# Shaping an antibody interface against a HigB toxin

The target was a Deinococcus HigB family toxin from a type II toxin-antitoxin system: MTRSHRRARVIARPKLNEFKEKYPEAADALDNWEDTVTSLSFSTFQELHAQINTVDLVNGVHLVFNIMGNRYRLITGVYWGHPAIYLKEFFTHKEYDQWSAEQRTDRAKKAAKGTKKGGK

The starting binder was an antibody Fv: VH: DVQLVESGGGLVQPGGSRKLSCAASGFTFSKRGMHWVRQAPEKGLEWVAYITRSDGKAYYADTVKGRFTISRDNPKNTLFLQMTSLRSEDTAMYYCARTFLDGLFSPYGMDVWGAGTTVTVSS VL: DIQLTQSPASLAVSLGQRVTISCRASESVTEAGVKLLQWYQQKPGQPPKLLIYAASNLASGVPARFSGSGSGTDFSLNIHPVEEDDIAMYFCQQFYKLPYTFGGGTKLEIK

Co-folded model of the target and the binder:
């Protein structure tokens, strides 16, 4: 198979630097992560997962990477076209569990509001 | 062969300065974080400094902060430790060491160490 | 700073015996099952050598008679059977948070 797909871009470096300052112990791991993903070509989640088997696709819109095993979660957005990975959040496992629970609650509130609006 | 070779040690007066070098070979130097660790005569190991692989972010033990500067020249595969305001308690064997990387994103300690270079601070 | 306390400070054993070296951290170095505790061997006149990483994983080329265990604040290095080549200092090291710290060391001698 040819490598005709463009390599991934990470957007943006200032955000990555913020994450490295937040958790200095993860700085090398995050740099290794950036080097790894920017060396890859992919256009689907299946192609990405074949190359990094610990990545998850959450709610169809977020790529979530494990950094230093289960210790940290790197939350990103993805645009499949070129592809581009957008840095969003960097959490400990505990912080991620809390953030994930808040996302479920917000979705439940929106669904309930939509159901009420569509009632009758 | 993966190898780290320190140089630049020697005898120095209190208050003096000294720059240590660590030459790396056998691996892609620019892809690994690096450390300096010291060991006073007949004592244990003390972590001194750490520098990240690419952006040169540096971290120091409180015992050396403000006096020592870790730096790297990735094109030349060389790590440095600039020491100033040296004290007798800085007398030690100084090792450079490479961050151990297990898999893609999991650094755990230090897998390759140099043989060390001795700094002796004495009047 | 995370202090690491090793015990014993020294010991002498006969060839073939079992040695257990303890490392206790002043606060947990384990998070979400990730154990940021390493063991190093330093033979006389040599630099340290990585033996065990992440509490229990053998570094490359390390013989299976070395093993590590533990979690949280309490960790152990086990050597069985002890061989003459094992005469060395042994250090634990945490890689959980900066500044990284080492234990005080344990000297192993053969009777």
């Amino acid at each position: 198979m040819t490598r005709s797909h463009r390599r991934a871009r990470v957007i943006a470096r200032p955000k990555l630097n913020e994450f490295k300052e937040k958790y200095p112990e993860a700085a090398d791991a995050l740099d290794n992560w950036e080097d790894t993903v920017t060396s890859l070509s992919f256009s689907t989640f299946q192609e990405l997962h074949a190359q990094i088997n610990t990545v998850d696709l959450v709610n169809g819109v977020h790529l979530v990477f494990n950094i230093m095993g289960n210790r940290y979660r790197l939350i990103t957005g993805v645009y499949w076209g070129h592809p581009a990975i957008y840095l969003k959040e960097f959490f400990t496992h505990k912080e991620y569990d809390q953030w994930s629970a808040e996302q479920r609650t917000d979705r439940a509130k929106k669904a309930a509001k939509g159901t009420k609006k569509g009632g009758k | 062969d993966v190898q780290l070779v320190e140089s630049g040690g020697g005898l120095v007066q209190p208050g003096g300065s000294r720059k240590l070098s660590c030459a790396a070979s056998g691996f892609t130097f620019s892809k690994r974080g690096m450390h300096w660790v010291r060991q006073a005569p007949e004592k244990g190991l003390e972590w001194v400094a750490y520098i990240t692989r690419s952006d040169g972010k540096a971290y120091y033990a409180d015992t050396v902060k403000g006096r020592f500067t870790i730096s790297r020249d990735n094109p030349k595969n060389t790590l440095f430790l600039q020491m100033t305001s040296l004290r007798s308690e800085d007398t030690a064997m100084y090792y450079c060491a490479r961050t151990f990387l297990d898999g893609l994103f999991s650094p755990y300690g230090m897998d390759v160490w140099g043989a060390g270079t001795t700094v002796t601070v004495s009047s | 700073d995370i202090q690491l306390t090793q015990s014993p400070a020294s010991l002498a054993v006969s060839l073939g015996q079992r040695v257990t070296i303890s490392c206790r951290a002043s606060e947990s170095v384990t998070e979400a099952g990730v154990k940021l505790l390493q063991w190093y061997q330093q033979k006389p006149g040599q630099p340290p050598k990585l033996l065990i990483y992440a509490a229990s994983n053998l570094a490359s080329g390390v013989p299976a008679r070395f093993s590590g265990s533990g979690s949280g604040t309490d960790f152990s290095l086990n050597i069985h059977p002890v061989e003459e080549d094992d005469i060395a200092m042994y250090f634990c090291q945490q890689f959980y948070k900066l500044p990284y710290t080492f234990g005080g060391g344990t000297k192993l001698e053969i009777k």

Residues are numbered sequentially along each chain. All structures and binding effects described here were computed, not measured.

The target site combined a helical, largely polar stretch from K20 to T36 with I52, a strand and loop from F65 to R71, and T92 to K94. The starting antibody, the first lead, reached the helical stretch with loops from both chains and the R71 region with its light chain.

## Variant 1

Heavy L104I and F105L were combined with light E31S and Y96K. Heavy L104 had grazed the target, while heavy F105 lay against target N32, W33, T36, I52 and I67. Light E31 and Y96 both engaged target R71.

Predicted binding was greatly reduced, and the complex could not be modelled reliably. Losing two aromatic rings and a salt bridge, while placing lysine near arginine, may have been too much together.

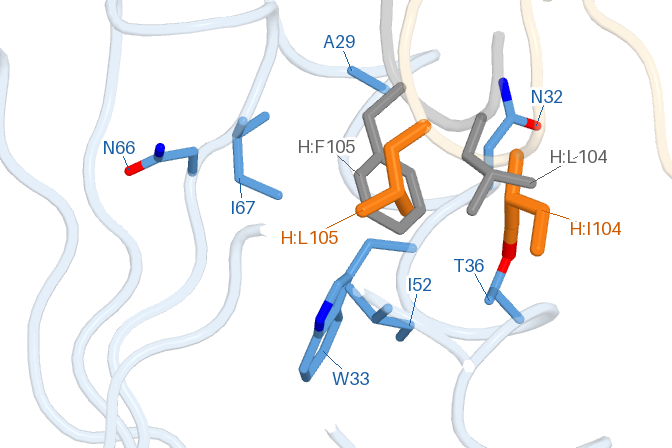
Heavy F105L and L104I near target N32, W33, T36 and I67, with old side chains gray, new ones orange and target residues blue. Dashes in these pictures mark polar contacts in a single prediction; a bond that most other predictions lack is treated as absent in the text.

## Variant 2

Heavy R53N was paired with light L36F. The arginine had hydrogen-bonded to target D28 and N32 and formed a salt bridge with D35; the leucine had only brushed target M68 and R71.

Predicted binding improved, making this the current lead. Heavy N53 bonded to target D31 through the backbone, and light F36 rested against target M68 and R71. The larger ring probably filled spare room, though neither substitution was tested alone.

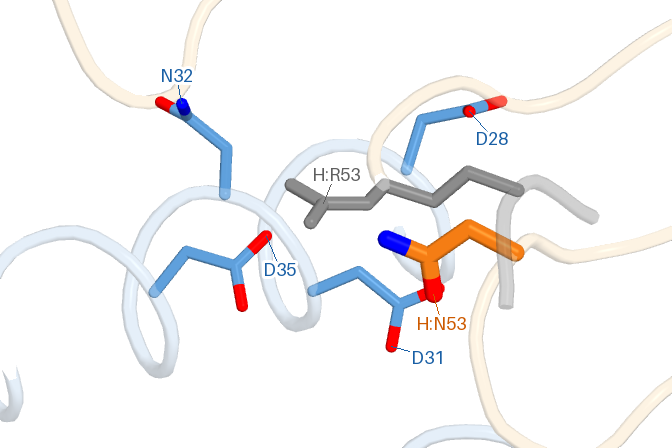
Heavy R53N beside target D28, D31, N32 and D35.

## Variant 3

Heavy N53R reversed the substitution beside target D31. Light Y96F removed the hydroxyl from a ring lying against target R71.

The pair reduced predicted binding. Light F96 kept its contacts, but heavy R53 returned without its salt bridge to target D35, and heavy D55 lost its own to target K20. Poorer charge pairing may have contributed.

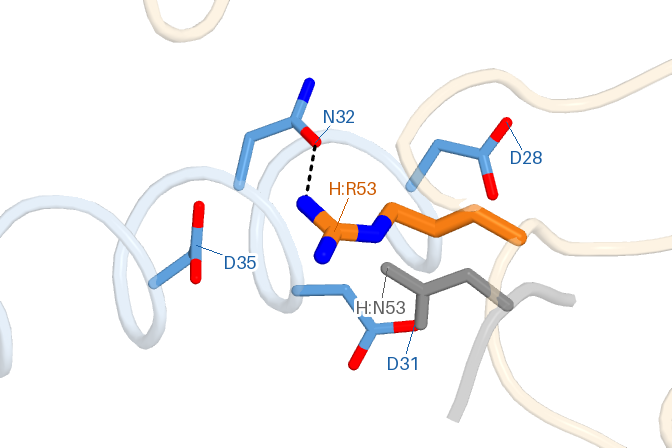
Heavy N53R among target D28, D31, N32 and D35.

## Variant 4

The substitutions were heavy G33I, S54G, K57N and L104V. Heavy G33 had made a backbone hydrogen bond to target D28, heavy S54 had bonded to target K20 and D31, and heavy K57 had paired with target E21. Heavy L104 was peripheral.

Predicted binding was sharply reduced, with no dependable placement of the antibody. Crowding at the former glycine and lost polar contacts were both plausible causes.

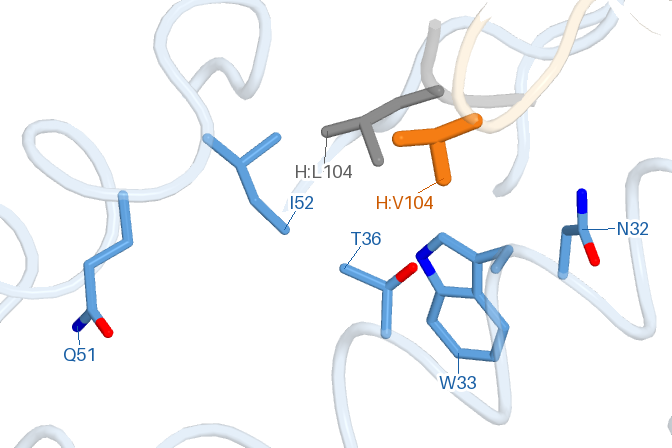
Heavy L104V near target N32, T36, Q51 and I52.

## Variant 5

Heavy T52R replaced a threonine that scarcely reached target A27 and D31. Heavy P107V replaced a proline touching target D28, A29 and M68.

With improved predicted binding, this became the current lead. Heavy R52 extended along target K20 and A27 and formed a salt bridge with E21, while heavy V107 kept the proline's partners. Heavy S106 gained a hydrogen bond to the backbone of target G69. Longer reach and a freer loop may both have helped.

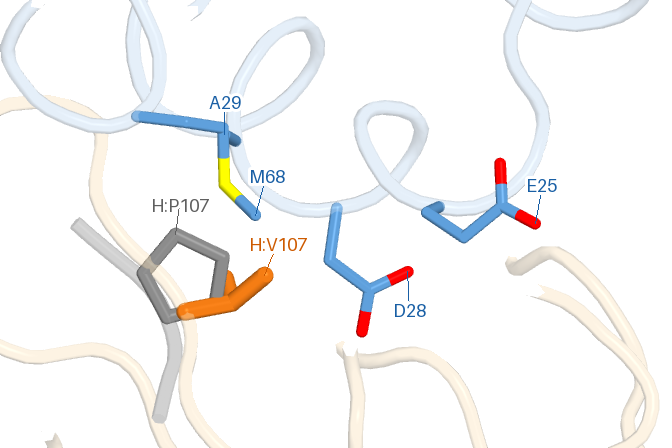
Heavy P107V beside target D28, A29 and M68.

## Variant 6

Heavy Y50F came with light L98F. The tyrosine had hydrogen-bonded to target D28; the leucine had touched target P24 and made a backbone bond to E25.

Predicted binding was much reduced. Both new rings contacted the target, but both hydrogen bonds disappeared. Extra nonpolar surface apparently could not compensate beside these acidic residues.

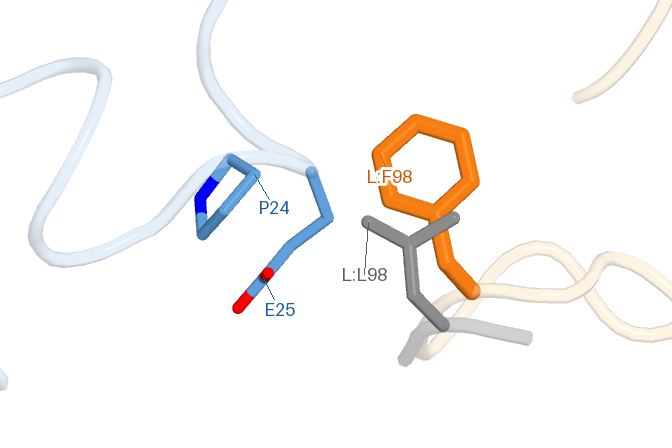
Light L98F beside target P24 and E25.

## Variant 7

Heavy Y59V and light Y100N replaced two tyrosines. The first had bonded to target E21 and covered P24, and the second had leaned on target E25.

The result was reduced predicted binding. Neither replacement kept steady contact, probably because both were too short, and light K97 and L98 also lost interactions with target E25.

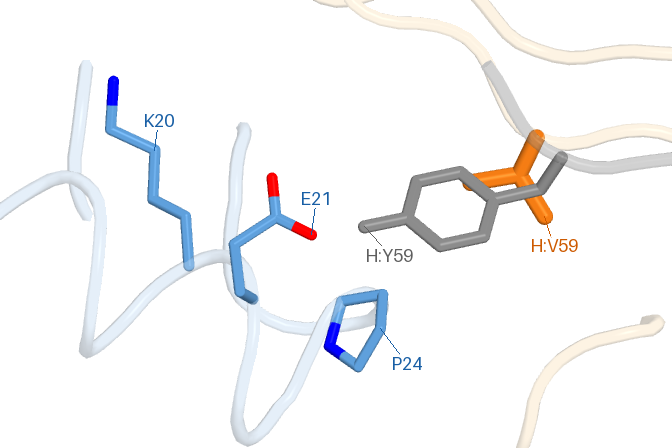
Heavy Y59V near target K20, E21 and P24.

## Variant 8

Heavy G33K, R52G and S54A accompanied light Y100M. In that order, the old residues had engaged target D28, E21, K20 and E25, among other neighbours.

Predicted binding was severely reduced, and no trustworthy complex emerged. As in variant 4, heavy G33 had acquired a side chain and heavy S54 had lost its hydroxyl, so their effects could not be separated.

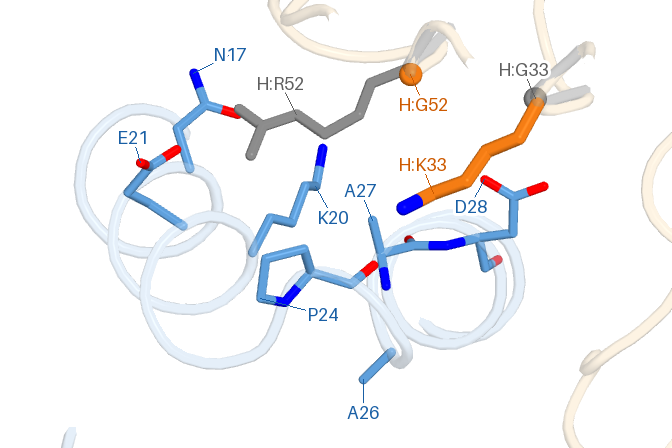
Heavy G33K and R52G, laid onto the earlier design's pose, near target K20, E21, A27 and D28.

## Variant 9

Heavy D55E lengthened a residue that only skimmed target N17. Light E31V removed an acid paired with target R71.

Predicted binding was essentially unchanged, and the current lead stayed. Heavy E55 found no steady partner, while light V31 still touched target R71. That salt bridge therefore seemed dispensable, as did the one between heavy R52 and target E21, which also vanished.

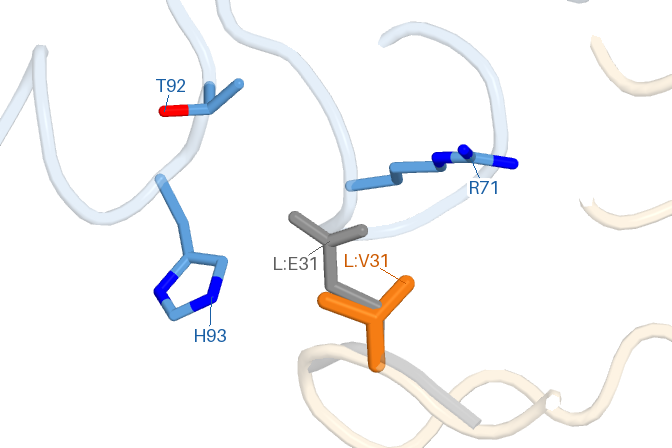
Light E31V near target R71, T92 and H93.

## Variant 10

Heavy L101F enlarged a residue contacting target D28 and N32, and light Y96F again altered the ring beside target R71.

Predicted binding remained about level, so neither was kept. Light F96 preserved its contacts. Heavy F101 added target A29, but heavy V107 lost target D28 and A29, suggesting that one contact had simply been traded for another.

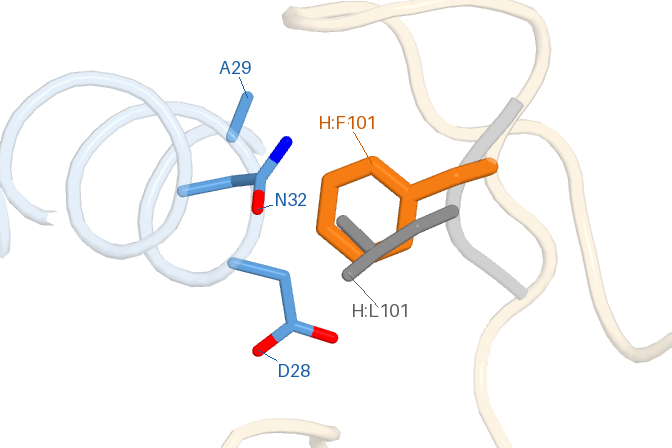
Heavy L101F beside target D28, A29 and N32.

## Variant 11

Light F95L and L98R changed neighbouring parts of CDR-L3. Light F95 had grazed target E25 and R71, whereas light L98 sat against target P24 and bonded to E25.

A large reduction in predicted binding followed. Light R98 made only glancing contact and no salt bridge with target E25; light L95 stayed marginal. As in variant 6, a bulkier residue at light 98 may have disturbed the backbone bond.

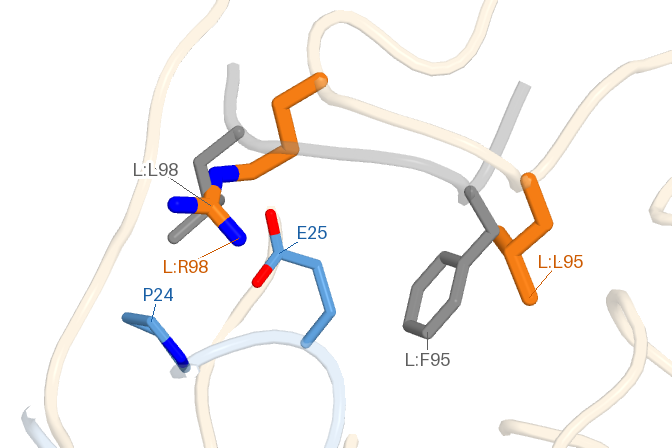
Light L98R and F95L near target P24 and E25.

## Variant 12

Heavy V107P restored proline where valine had touched target D28, A29 and M68. Light Y96F, beside target R71, accompanied it.

Predicted binding was strongly reduced. Heavy P107 no longer reached target D28, and light K97 and L98 lost interactions with target E25. Because light F96 again kept its contacts and had been tolerated in variant 10, proline was the likelier cause.

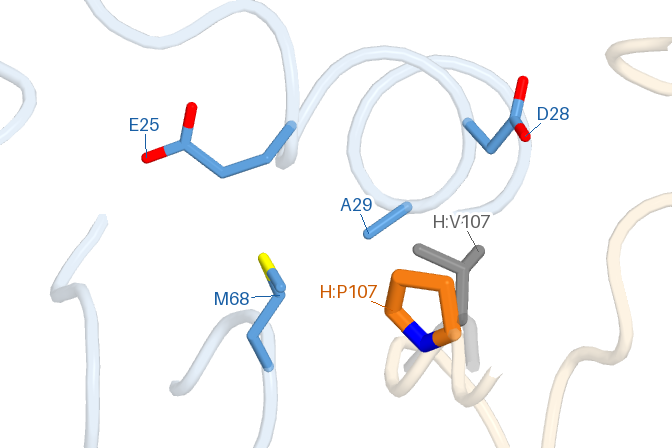
Heavy V107P near target E25, D28, A29 and M68.

## Variant 13

Heavy F105M replaced the ring nestled among target N32, W33, T36, I52 and I67. Light Y100H shrank the ring against target E25.

Together they greatly reduced predicted binding. Heavy M105 lost target N32 and T36, and light H100 hardly reached target E25. Both smaller residues probably covered their surfaces less well.

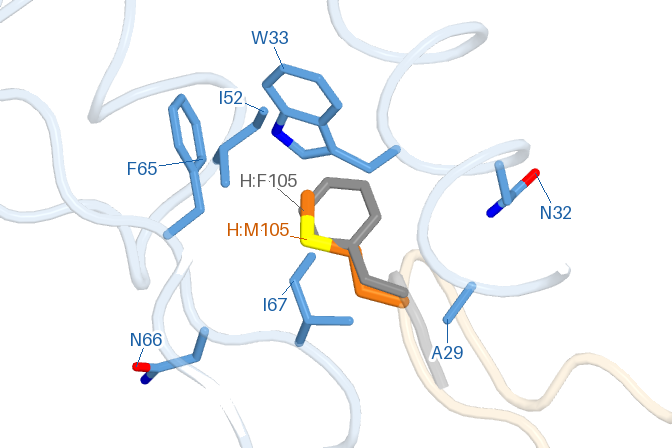
Heavy F105M among target N32, W33, I52 and I67.

## Variant 14

Heavy K31R altered a lysine touching target D35, while heavy F105Y added a hydroxyl to the ring beside target W33, T36 and I67.

Predicted binding was reduced by a wide margin, even though heavy R31 gained a salt bridge with target D35. Heavy Y105 lost target T36 and its backbone bond to N32. The hydroxyl may have suited this snug, largely hydrophobic pocket poorly.

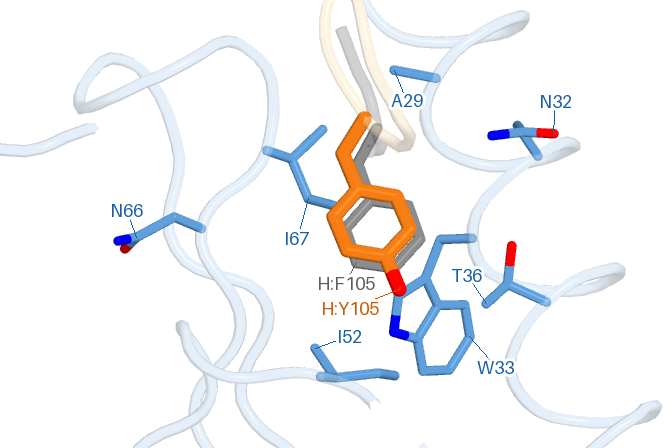
Heavy F105Y among target N32, W33, T36, I52 and I67.

## Variant 15

Heavy R32Y and V107L were combined with light F36L and Y96F. Heavy R32 had no steady target contact, heavy V107 touched target D28, A29 and M68, and both light rings met target R71.

Predicted binding was heavily reduced. Light L36 drew back from target M68 and R71, and heavy T99 lost target D28. The other substituted positions showed no change in contacts. Losing the light F36 ring was a plausible but unisolated cause.

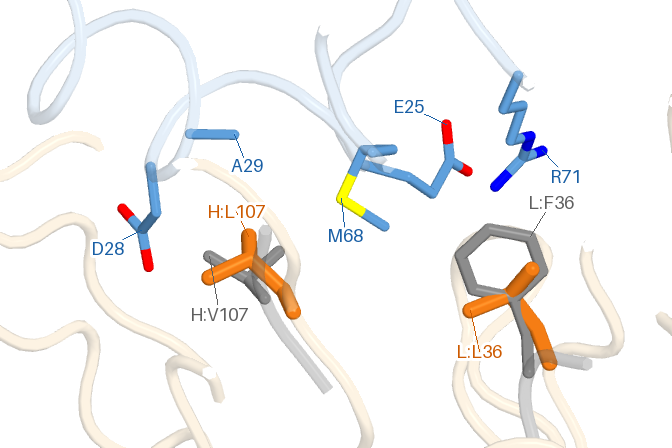
Heavy V107L and light F36L near target D28, A29, M68 and R71.

## Variant 16

Heavy N53R and L101V joined light A32G and V34T. Heavy N53 had touched target D31, and heavy L101 target D28 and N32. Light A32 had rested against target N70 and H93, and light V34 against target G69.

Predicted binding improved, giving a new lead. Heavy R53 bonded to target D28 and N32 and, unlike in variant 3, paired with D35. Heavy V101 largely withdrew, while light G32 and T34 both hydrogen-bonded to target N70. These polar contacts may explain the gain, although no substitution could be credited alone.

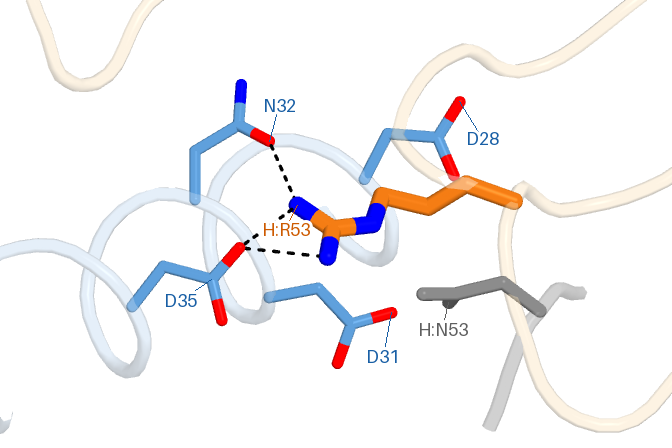
Heavy N53R beside target D28, D31, N32 and D35.

## What this target wants

Variant 16 was the best design overall, with a confidently modelled interface and far better predicted binding than the start. It carried heavy T52R, L101V and P107V and light A32G, V34T and L36F, with heavy R53 restored.

Its sequence was: VH: DVQLVESGGGLVQPGGSRKLSCAASGFTFSKRGMHWVRQAPEKGLEWVAYIRRSDGKAYYADTVKGRFTISRDNPKNTLFLQMTSLRSEDTAMYYCARTFVDGLFSVYGMDVWGAGTTVTVSS VL: DIQLTQSPASLAVSLGQRVTISCRASESVTEGGTKFLQWYQQKPGQPPKLLIYAASNLASGVPARFSGSGSGTDFSLNIHPVEEDDIAMYFCQQFYKLPYTFGGGTKLEIK

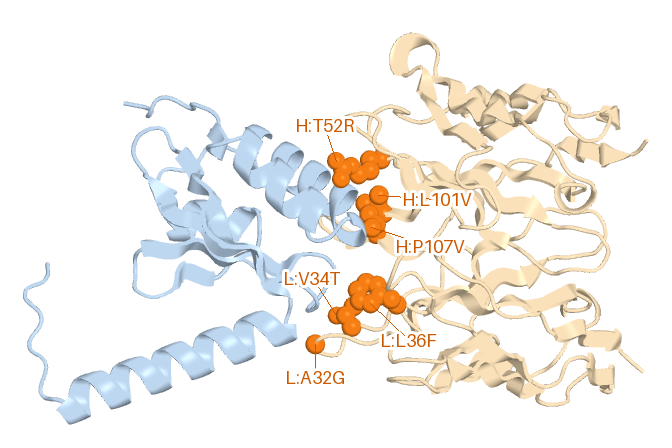
The final complex, with the target pale blue, the binder pale orange and side chains differing from the start as orange spheres.

The predictions favored phenylalanine at heavy 105 against target W33, I52 and I67, valine at heavy 107 beside target M68, and aromatic rings at light 36 and 96 against target R71. Near target P24 and E25, they favored leucine at light 98 and tyrosines at heavy 59 and light 100.

Polar surfaces were best matched by heavy G33 and Y50 at target D28, heavy S54 at target D31, and light G32 and T34 at target N70. Long-reaching arginine suited heavy 52, whereas its value at heavy 53 depended on the accompanying substitutions.

Since substitutions always came in groups, the warnings are inferences. The predictions argued against adding bulk at heavy 33 or light 98, replacing heavy F105, shrinking the contacting rings, and counting on a new salt bridge to make up for a poorer fit.